# A minibinder against Bradymonadales NusG, mutation by mutation

The starting design was a 64-residue minibinder of three helices, set against the transcription termination/antitermination protein NusG from Bradymonadales. All structures and binding outcomes described here came from computation, not measurement.

Target sequence: MANEEEKRKEWFIVQTFSNYENKAKLALELRIEASERADDFEEIYIPTETVVEMKNGKRRERTEKFYKGYIFVKMFLDDETWHIVKDTPKVVGFVGGTQRRPMPVSEKEVKGIEEKIEEGTLRSETAYSFSQGDKVRITEGNFADFTGTIEEVNEEKEKLKVFVEIFGRPTSVEFDFDQVEETDE

Starting design: SNSSFAENPEIIELLEELIDNMDEYSKEELEERMEEILKAARDLGSEAYERAKRILARVLRAAR

Predicted starting complex, target first:
Amino acid sequence: MANEEEKRKEWFIVQTFSNYENKAKLALELRIEASERADDFEEIYIPTETVVEMKNGKRRERTEKFYKGYIFVKMFLDDETWHIVKDTPKVVGFVGGTQRRPMPVSEKEVKGIEEKIEEGTLRSETAYSFSQGDKVRITEGNFADFTGTIEEVNEEKEKLKVFVEIFGRPTSVEFDFDQVEETDE
Amino acid sequence: SNSSFAENPEIIELLEELIDNMDEYSKEELEERMEEILKAARDLGSEAYERAKRILARVLRAAR
């Protein structure tokens, strides 16, 4: 059975300057492209979460770095590829282990990060401050552009019960947080 | 291979400068810098030009 002549790519944590993760990724991609070692790099992953906020009655999405100052690089590590990463602008170095033998991160650990982001994004996407009695406008569905008053907020399920006047009748209707927006109306 | 692209450090330096300052450029300034880089890459050959285009597309998406 052939062994260890195959180049095994592993995930490594690479520290960057805070707020320079995207620039470091781009600069690393440039250096990889300019090198003869592009086949030894597979992926550069910046854990980010989507934060949804309501601003002036409009739904806005923005991204936040999940681990500020860190990126993940799937690569075959040797002296040359180590230097490609280390010499990249805005990169501090590899994390874990010794300077030349950083500790890799398993695929399971990386997938766990992705799962935490997905789970946390669902909970934190509602960077809303909904309260009982707030007026909201419905943004989707057959009730789009109707207004109502929040009756109940369930932050755990990210659900709202809203009194909406439908054909002159106040009706309690359940909505997801992303289906309404705050309004003065 | 990438010999023409790797053999011209000026393009690498221009790209690194663009990346480092991408948040500070207006949309028009960014486009001017990208055109400058593409012109330089075209002078090296079609392979270098296509590689520069791929990198710049990534920069453009990141600069939003």
């Amino acid at each position: 059975m052939a062994n260890e002549e195959e180049k095994r790519k592993e995930w490594f944590i690479v520290q960057t300057f805070s707020n320079y993760e995207n620039k470091a990724k781009l600069a690393l991609e440039l250096r990889i492209e300019a090198s003869e070692r592009a086949d030894d790099f597979e992926e550069i992953y910046i854990p980010t979460e989507t934060v949804v906020e309501m601003k002036n009655g409009k739904r806005r999405e923005r991204t936040e770095k999940f681990y500020k100052g860190y990126i993940f690089v799937k690569m075959f590590l040797d002296d040359e590829t180590w230097h490609i990463v280390k010499d990249t602008p805005k990169v501090v170095g590899f994390v874990g282990g010794t300077q030349r033998r950083p500790m890799p991160v398993s695929e399971k650990e990386v997938k766990g990060i992705e799962e935490k982001i997905e789970e946390g994004t669902l909970r934190s996407e509602t960077a809303y401050s909904f309260s009982q009695g707030d007026k909201v406008r419905i943004t989707e569905g057959n009730f789009a552009d109707f207004t109502g008053t929040i009756e109940e907020v369930n932050e755990e399920k990210e659900k709202l019960k809203v009194f909406v006047e439908i054909f002159g009748r106040p009706t309690s209707v359940e909505f997801d947080f992303d289906q309404v927006e705050e309004t003065d109306e | 291979s990438n010999s023409s692209f790797a053999e011209n450090p000026e393009i690498i330096e221009l790209l690194e400068e663009l990346i480092d300052n991408m948040d500070e450029y207006s949309k028009e300034e960014l486009e001017e810098r990208m055109e400058e880089i593409l012109k330089a890459a075209r002078d090296l050959g079609s392979e270098a030009y296509e590689r520069a285009k791929r990198i710049l597309a990534r920069v453009l998406r990141a600069a939003r």

The binder laid helices 1 and 3 along a target helix. Its F5, A6, I12, L15, E16, I19, M22 and V59 covered a strip formed by the target's K23, L26, L30 and A34, while its I55 lay against target E33. Salt bridges flanked this strip. Binder E16, D20 and D23 paired with target R31, K90 and K23, respectively; binder R51 and R54 paired with target E33, and R58 with target E29.

## I19V

I19V in the binder was expected to lower affinity for the target. In helix 1, I19 had rested against the target's K23 and L26, and with valine the complex could not be modelled reliably. Valine is one methyl group shorter and may have left this patch underfilled in the starting design, which was retained.

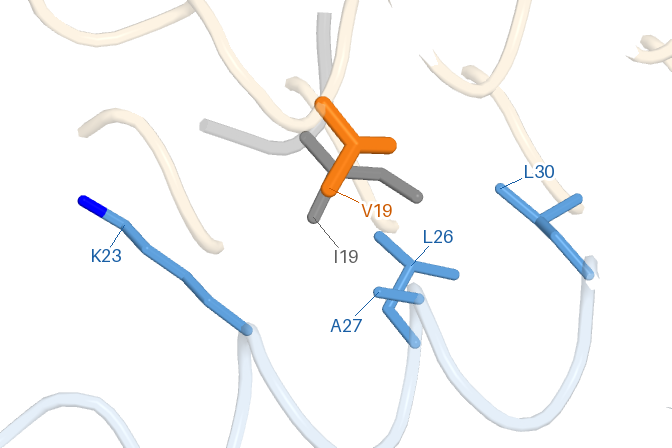
I19V beside target K23, L26, A27 and L30, with the old side chain gray, the new one orange and target residues blue. Here and below, any dashes link polar atoms that lie close in one sampled model; the text follows the consensus of the predictions, so the two can differ.

## I19L+R51M

With I19L+R51M, the binder was predicted to hold the target far less firmly, and the mutant was dropped. No dependable bound structure emerged. Leucine changed the branching of the side chain facing target K23 and L26, while methionine in helix 3 could replace neither R51's salt bridge to target E33 nor its hydrogen bond to that residue's backbone. Either change could have been responsible.

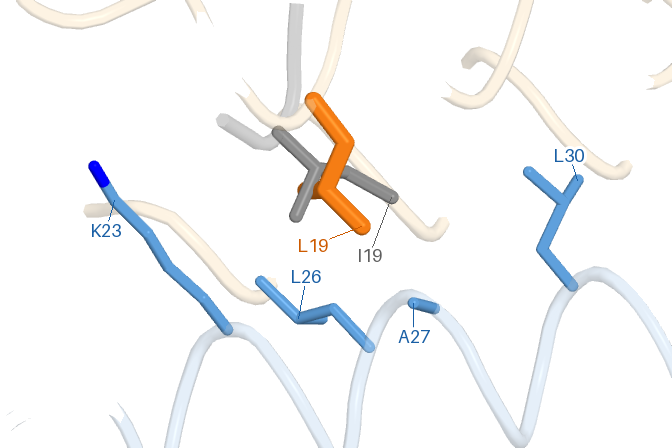
I19L beside target K23, L26, A27 and L30.

## R58E+V59S+A62G

R58E+V59S+A62G rendered the binder much less potent in predicted binding, leaving its position on the target uncertain. All three mutations lay in helix 3. R58E put a negative charge where arginine had paired with target E29, V59S made a hydrophobic contact with target L26 polar, and A62G replaced a residue that grazed L26 with one that favors helices poorly. Each was a plausible liability, and none was kept.

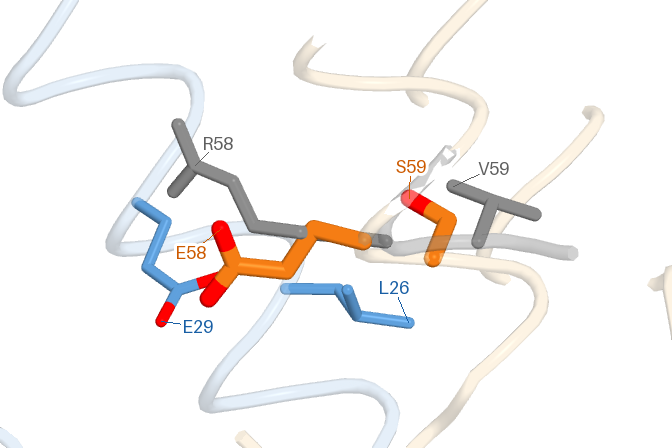
R58E+V59S, overlaid on the earlier design's pose, with target L26 and E29.

## E32R

As for E32R, this mutant was predicted to bind about as tightly as the starting design. Binder position 32, in helix 2, made no lasting contact with the target as either glutamate or arginine, which probably explains why the charge reversal mattered so little. The mutation was not adopted.

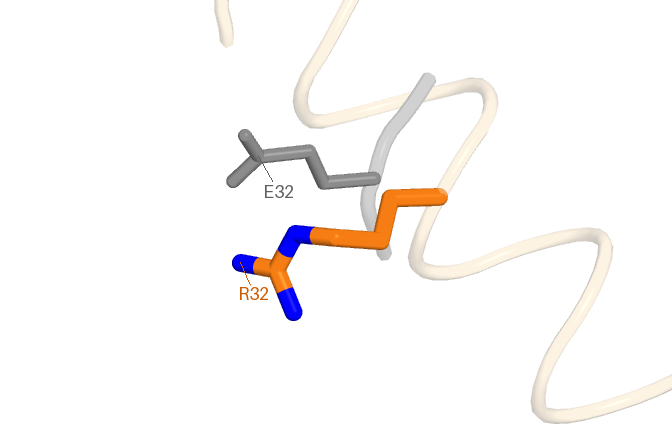
E32R, with no target residue near enough to be drawn.

## N21F

Taken on its own, N21F appeared neutral for predicted binding. Neither asparagine nor phenylalanine at this helix 1 position engaged the target consistently, so the ring added no hydrophobic interface. Elsewhere, binder V59 lost its contact with target L26 at no evident cost. The starting design remained the best so far.

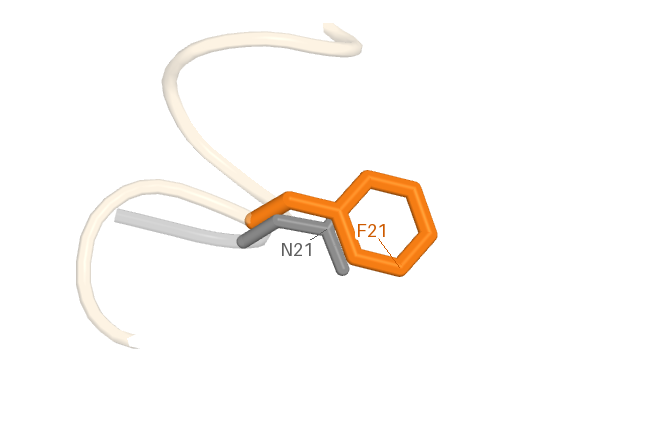
N21F, with no target residue within drawing range.

## L38A

With the starting design as the baseline, L38A greatly raised predicted affinity, and the mutant became the best design so far. Neither leucine nor alanine at this helix 2 position was in steady contact with the target. New contacts appeared elsewhere, however: binder F5 reached target E33, and binder I19 reached target L30. The smaller side chain may have let the binder's helices settle differently against the target, an indirect effect that the contacts only suggest.

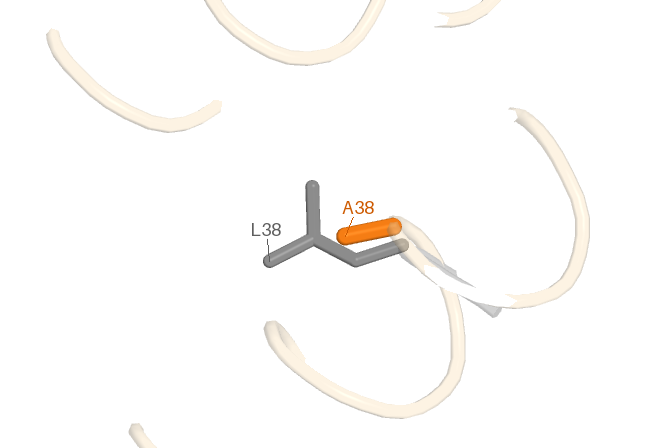
L38A, with no target residue close enough to appear.

## A6R+E10R+R58K

A6R+E10R+R58K in the binder was expected to raise affinity further, and all three mutations were carried forward. In the binder's N-terminal loop, A6 had touched only target A34, whereas arginine extended to S35 and E36, where a positive charge should suit the acidic surroundings. Binder position 10 stayed out of the interface, and K58 preserved the packing and salt bridge that arginine had made with target E29. Binder R51 also regained a salt bridge to target E33. The longer reach of R6 was an attractive explanation, but it was not tested alone.

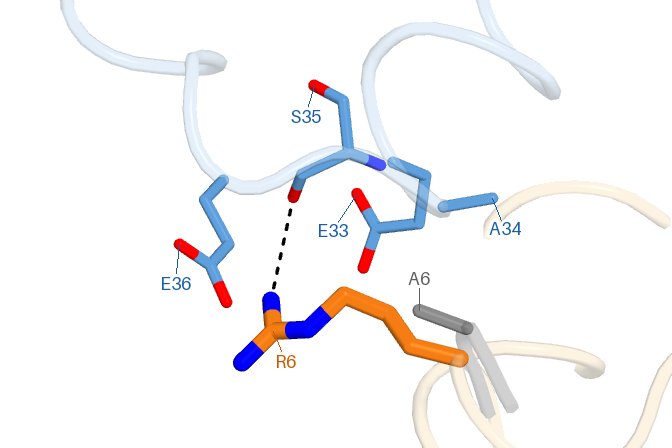
A6R beside target E33, A34, S35 and E36.

## I12V+I55F

With I12V+I55F, the binder was modelled as holding the target less firmly than the best design so far, and the pair was discarded. V12 kept isoleucine's contacts with target L30 and A34. In helix 3, F55 added target E33 to the existing contacts with E29 and L30, and binder K58 reached target L26. Yet binder R51 lost its packing and backbone hydrogen bond with target E33, and binder I19 lost target L30. The bulky ring may have displaced useful interactions, though the two mutations were not separated.

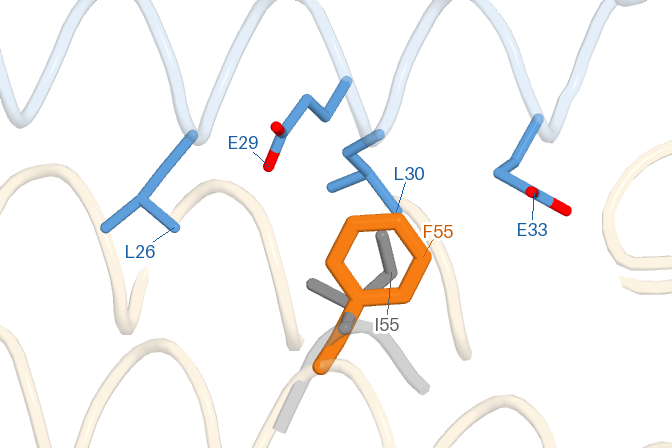
I55F among target L26, E29, L30 and E33.

## I19V+M22Y

I19V+M22Y rendered the binder more potent in predicted binding, giving a new best design so far. Where I19 had touched target K23, L26 and L30, valine met L26 and A27. One helical turn away, Y22 took over methionine's contacts with target K23 and L26. The salt bridge from binder E16 to target R31 disappeared.

Valine had been unfavorable alone in the starting design, so its effect probably depended on its surroundings. The broad tyrosine ring may have compensated for the smaller neighbor, but the mutations adopted in between could also have made valine acceptable.

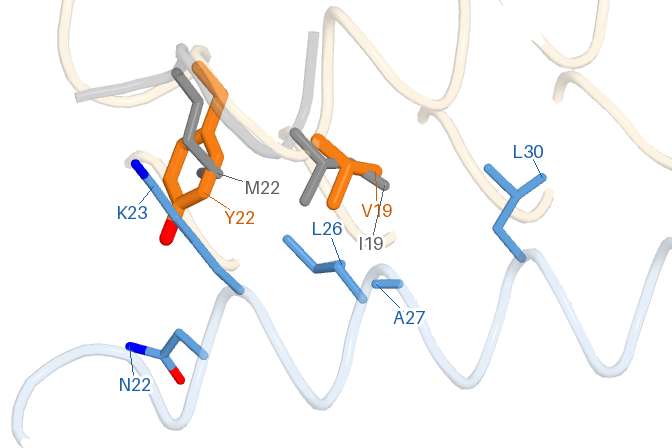
I19V+M22Y against target N22, K23, L26, A27 and L30.

## L15E+V19M+K58W

In the case of L15E+V19M+K58W, the mutant was predicted to bind far more loosely, with no trustworthy arrangement on the target, and was set aside. L15E placed a carboxylate where leucine had met the hydrophobic L30 of the target. V19M lengthened the side chain facing target L26 and A27, and K58W removed the charge that paired with target E29. Burial of a charge, crowding and a lost salt bridge could all have contributed.

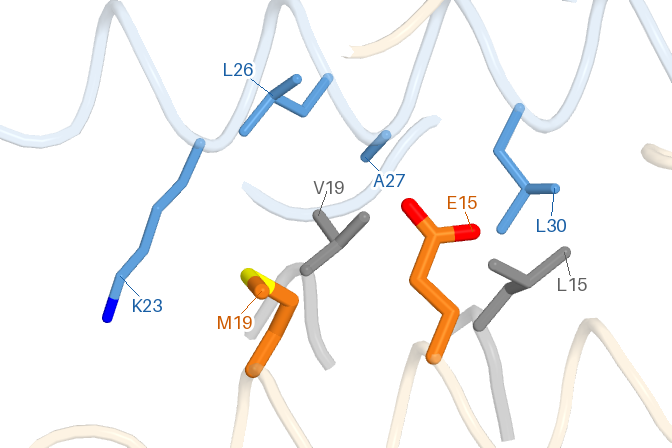
V19M+L15E, overlaid on the earlier design's pose, with target K23, L26, A27 and L30.

## D20E

By itself, D20E appeared to make little difference to predicted binding and was not adopted. In the best design so far, D20 of helix 1 made a backbone hydrogen bond to target K23 but no longer paired with target K90. The longer glutamate kept the hydrogen bond and restored the salt bridge. Exposed ion pairs compete with water and often yield little, which may explain the lack of gain.

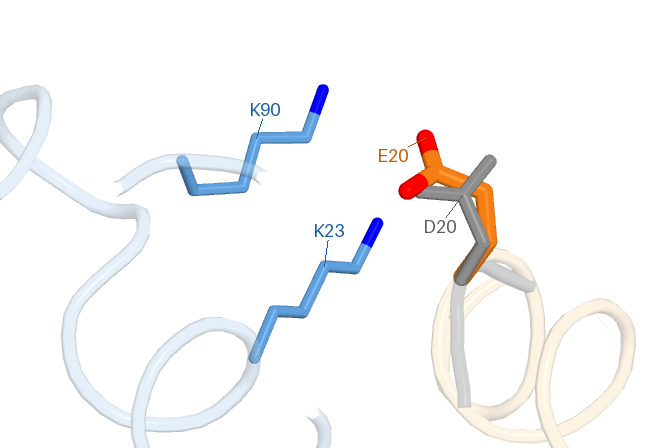
D20E with target K23 and K90.

## R6A+I12P+D23P

Relative to the best design so far, R6A+I12P+D23P sharply lowered predicted affinity and gave no credible complex. R6A removed the long side chain that lay against target A34 and E36. I12 had by then only brushed target L30 and A34, but proline there could disrupt helix 1, since it cannot donate a backbone hydrogen bond. D23P added another proline to that helix and removed the salt bridge to target K23. Backbone damage was a likely contributor, and the mutant was discarded.

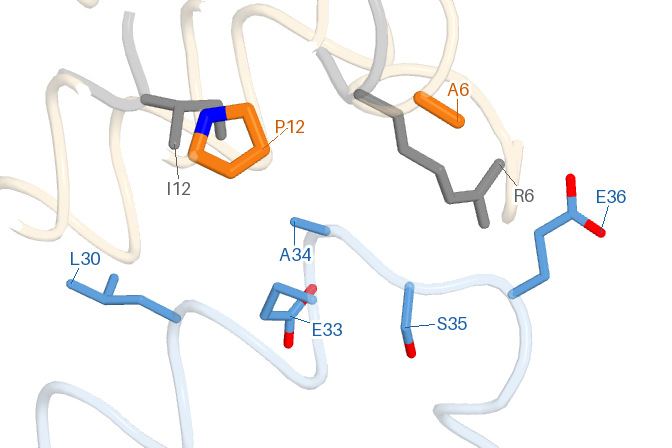
R6A+I12P near target L30, E33, A34, S35 and E36.

## F5L+I12V

F5L+I12V in the binder was expected to leave affinity essentially intact, and the best design so far stood. In the N-terminal loop, leucine kept phenylalanine's contacts with target E33 and A34 but gave up L30. Valine at binder position 12 skimmed target L30 and A34, much as isoleucine had. This tolerance hinted that I55F had caused the earlier predicted loss with I12V+I55F, although the background had since changed.

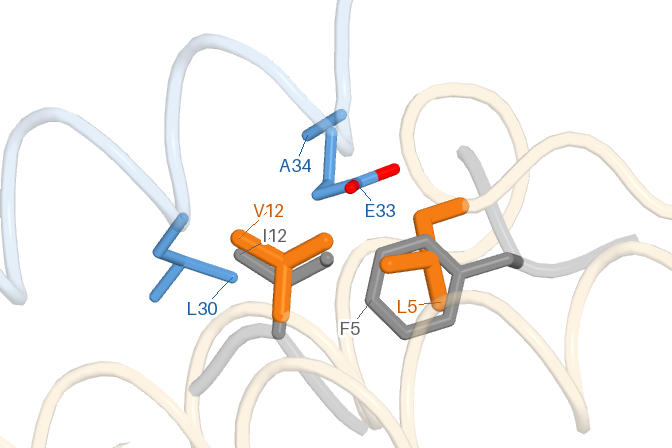
F5L+I12V beside target L30, E33 and A34.

## F5L+D20E

With F5L+D20E, the binder was predicted to hold the target about as firmly as the best design so far, and neither mutation was kept. Binder L5 touched only target E33, losing L30 and A34, while binder E20 again bridged to target K90 and kept the backbone hydrogen bond to K23. Since D20E alone had been neutral, there was little reason to think the salt bridge was masking a loss in the loop.

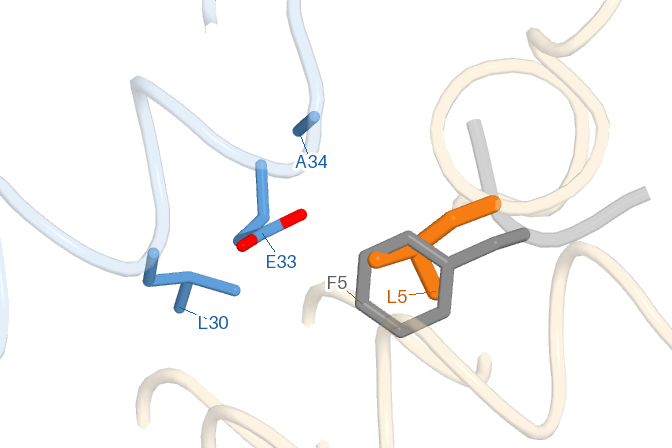
F5L in the F5L+D20E mutant, with target L30, E33 and A34.

## F5L

F5L alone left the binder about equally potent in predicted binding. Leucine again met only target E33, where phenylalanine had spanned L30, E33 and A34. The ring's wider coverage thus seemed dispensable in this design, but leucine offered no advantage and F5 stayed.

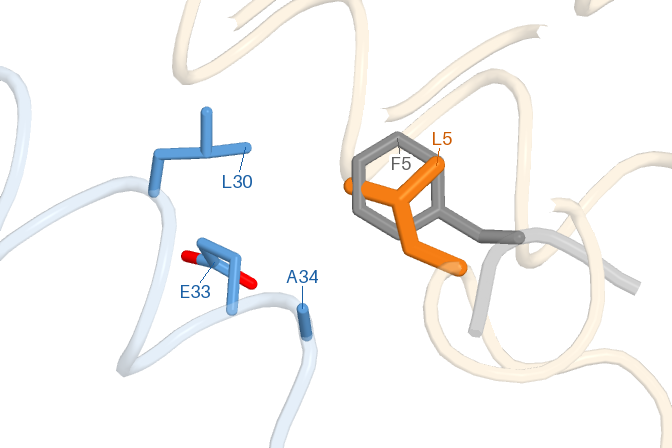
F5L as a single mutation, with target L30, E33 and A34.

## R6K+Y22M+E32R

As for R6K+Y22M+E32R, this mutant was predicted to bind much more loosely and could not be placed reliably, so it was dropped. R6K kept the positive charge beside target A34 and E36 but lost arginine's flat guanidinium group. Y22M removed the ring from target K23 and L26, and E32R lay away from the interface and had been neutral earlier. The mutant recreated the V19 and M22 pairing that had fared poorly in the starting design, supporting the idea that valine needed tyrosine beside it, though the other mutations could not be excluded.

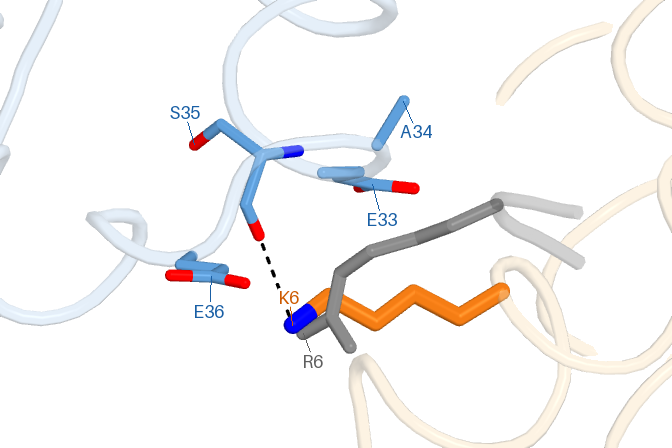
R6K beside target E33, A34, S35 and E36.

## The final design and what the target favors

The best design overall was the one reached with I19V+M22Y. It carried A6R+E10R+I19V+M22Y+L38A+R58K, had a confidently modelled interface, and was predicted to bind far better than the starting design.

Final design: SNSSFRENPRIIELLEELVDNYDEYSKEELEERMEEIAKAARDLGSEAYERAKRILAKVLRAAR

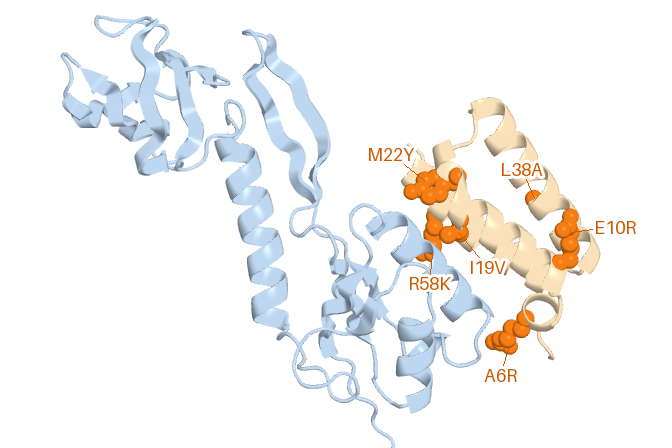
The final complex, with the target pale blue, the binder pale orange and side chains that differ from the start as orange spheres.

The predictions favored a close hydrophobic fit along the target's L26, A27 and L30, supplied by binder L15, V19, Y22, I55 and V59. Valine at position 19 was favored only in a design with tyrosine at 22. Around this core, they favored complementary charges: binder D23 against target K23, R51 and R54 against target E33, and lysine or arginine at 58 against target E29. Arginine at binder position 6 suited the region of target A34 and E36, and alanine at 38 was strongly favored despite lying outside the interface.

Phenylalanine or leucine served at binder position 5, isoleucine or valine at 12, and aspartate or glutamate at 20. The predictions disfavored mutants that put charged or polar groups on the hydrophobic strip, removed the positive charges facing target E29 or E33, enlarged position 55, or placed proline in helix 1, although each of these changes was tried only alongside others.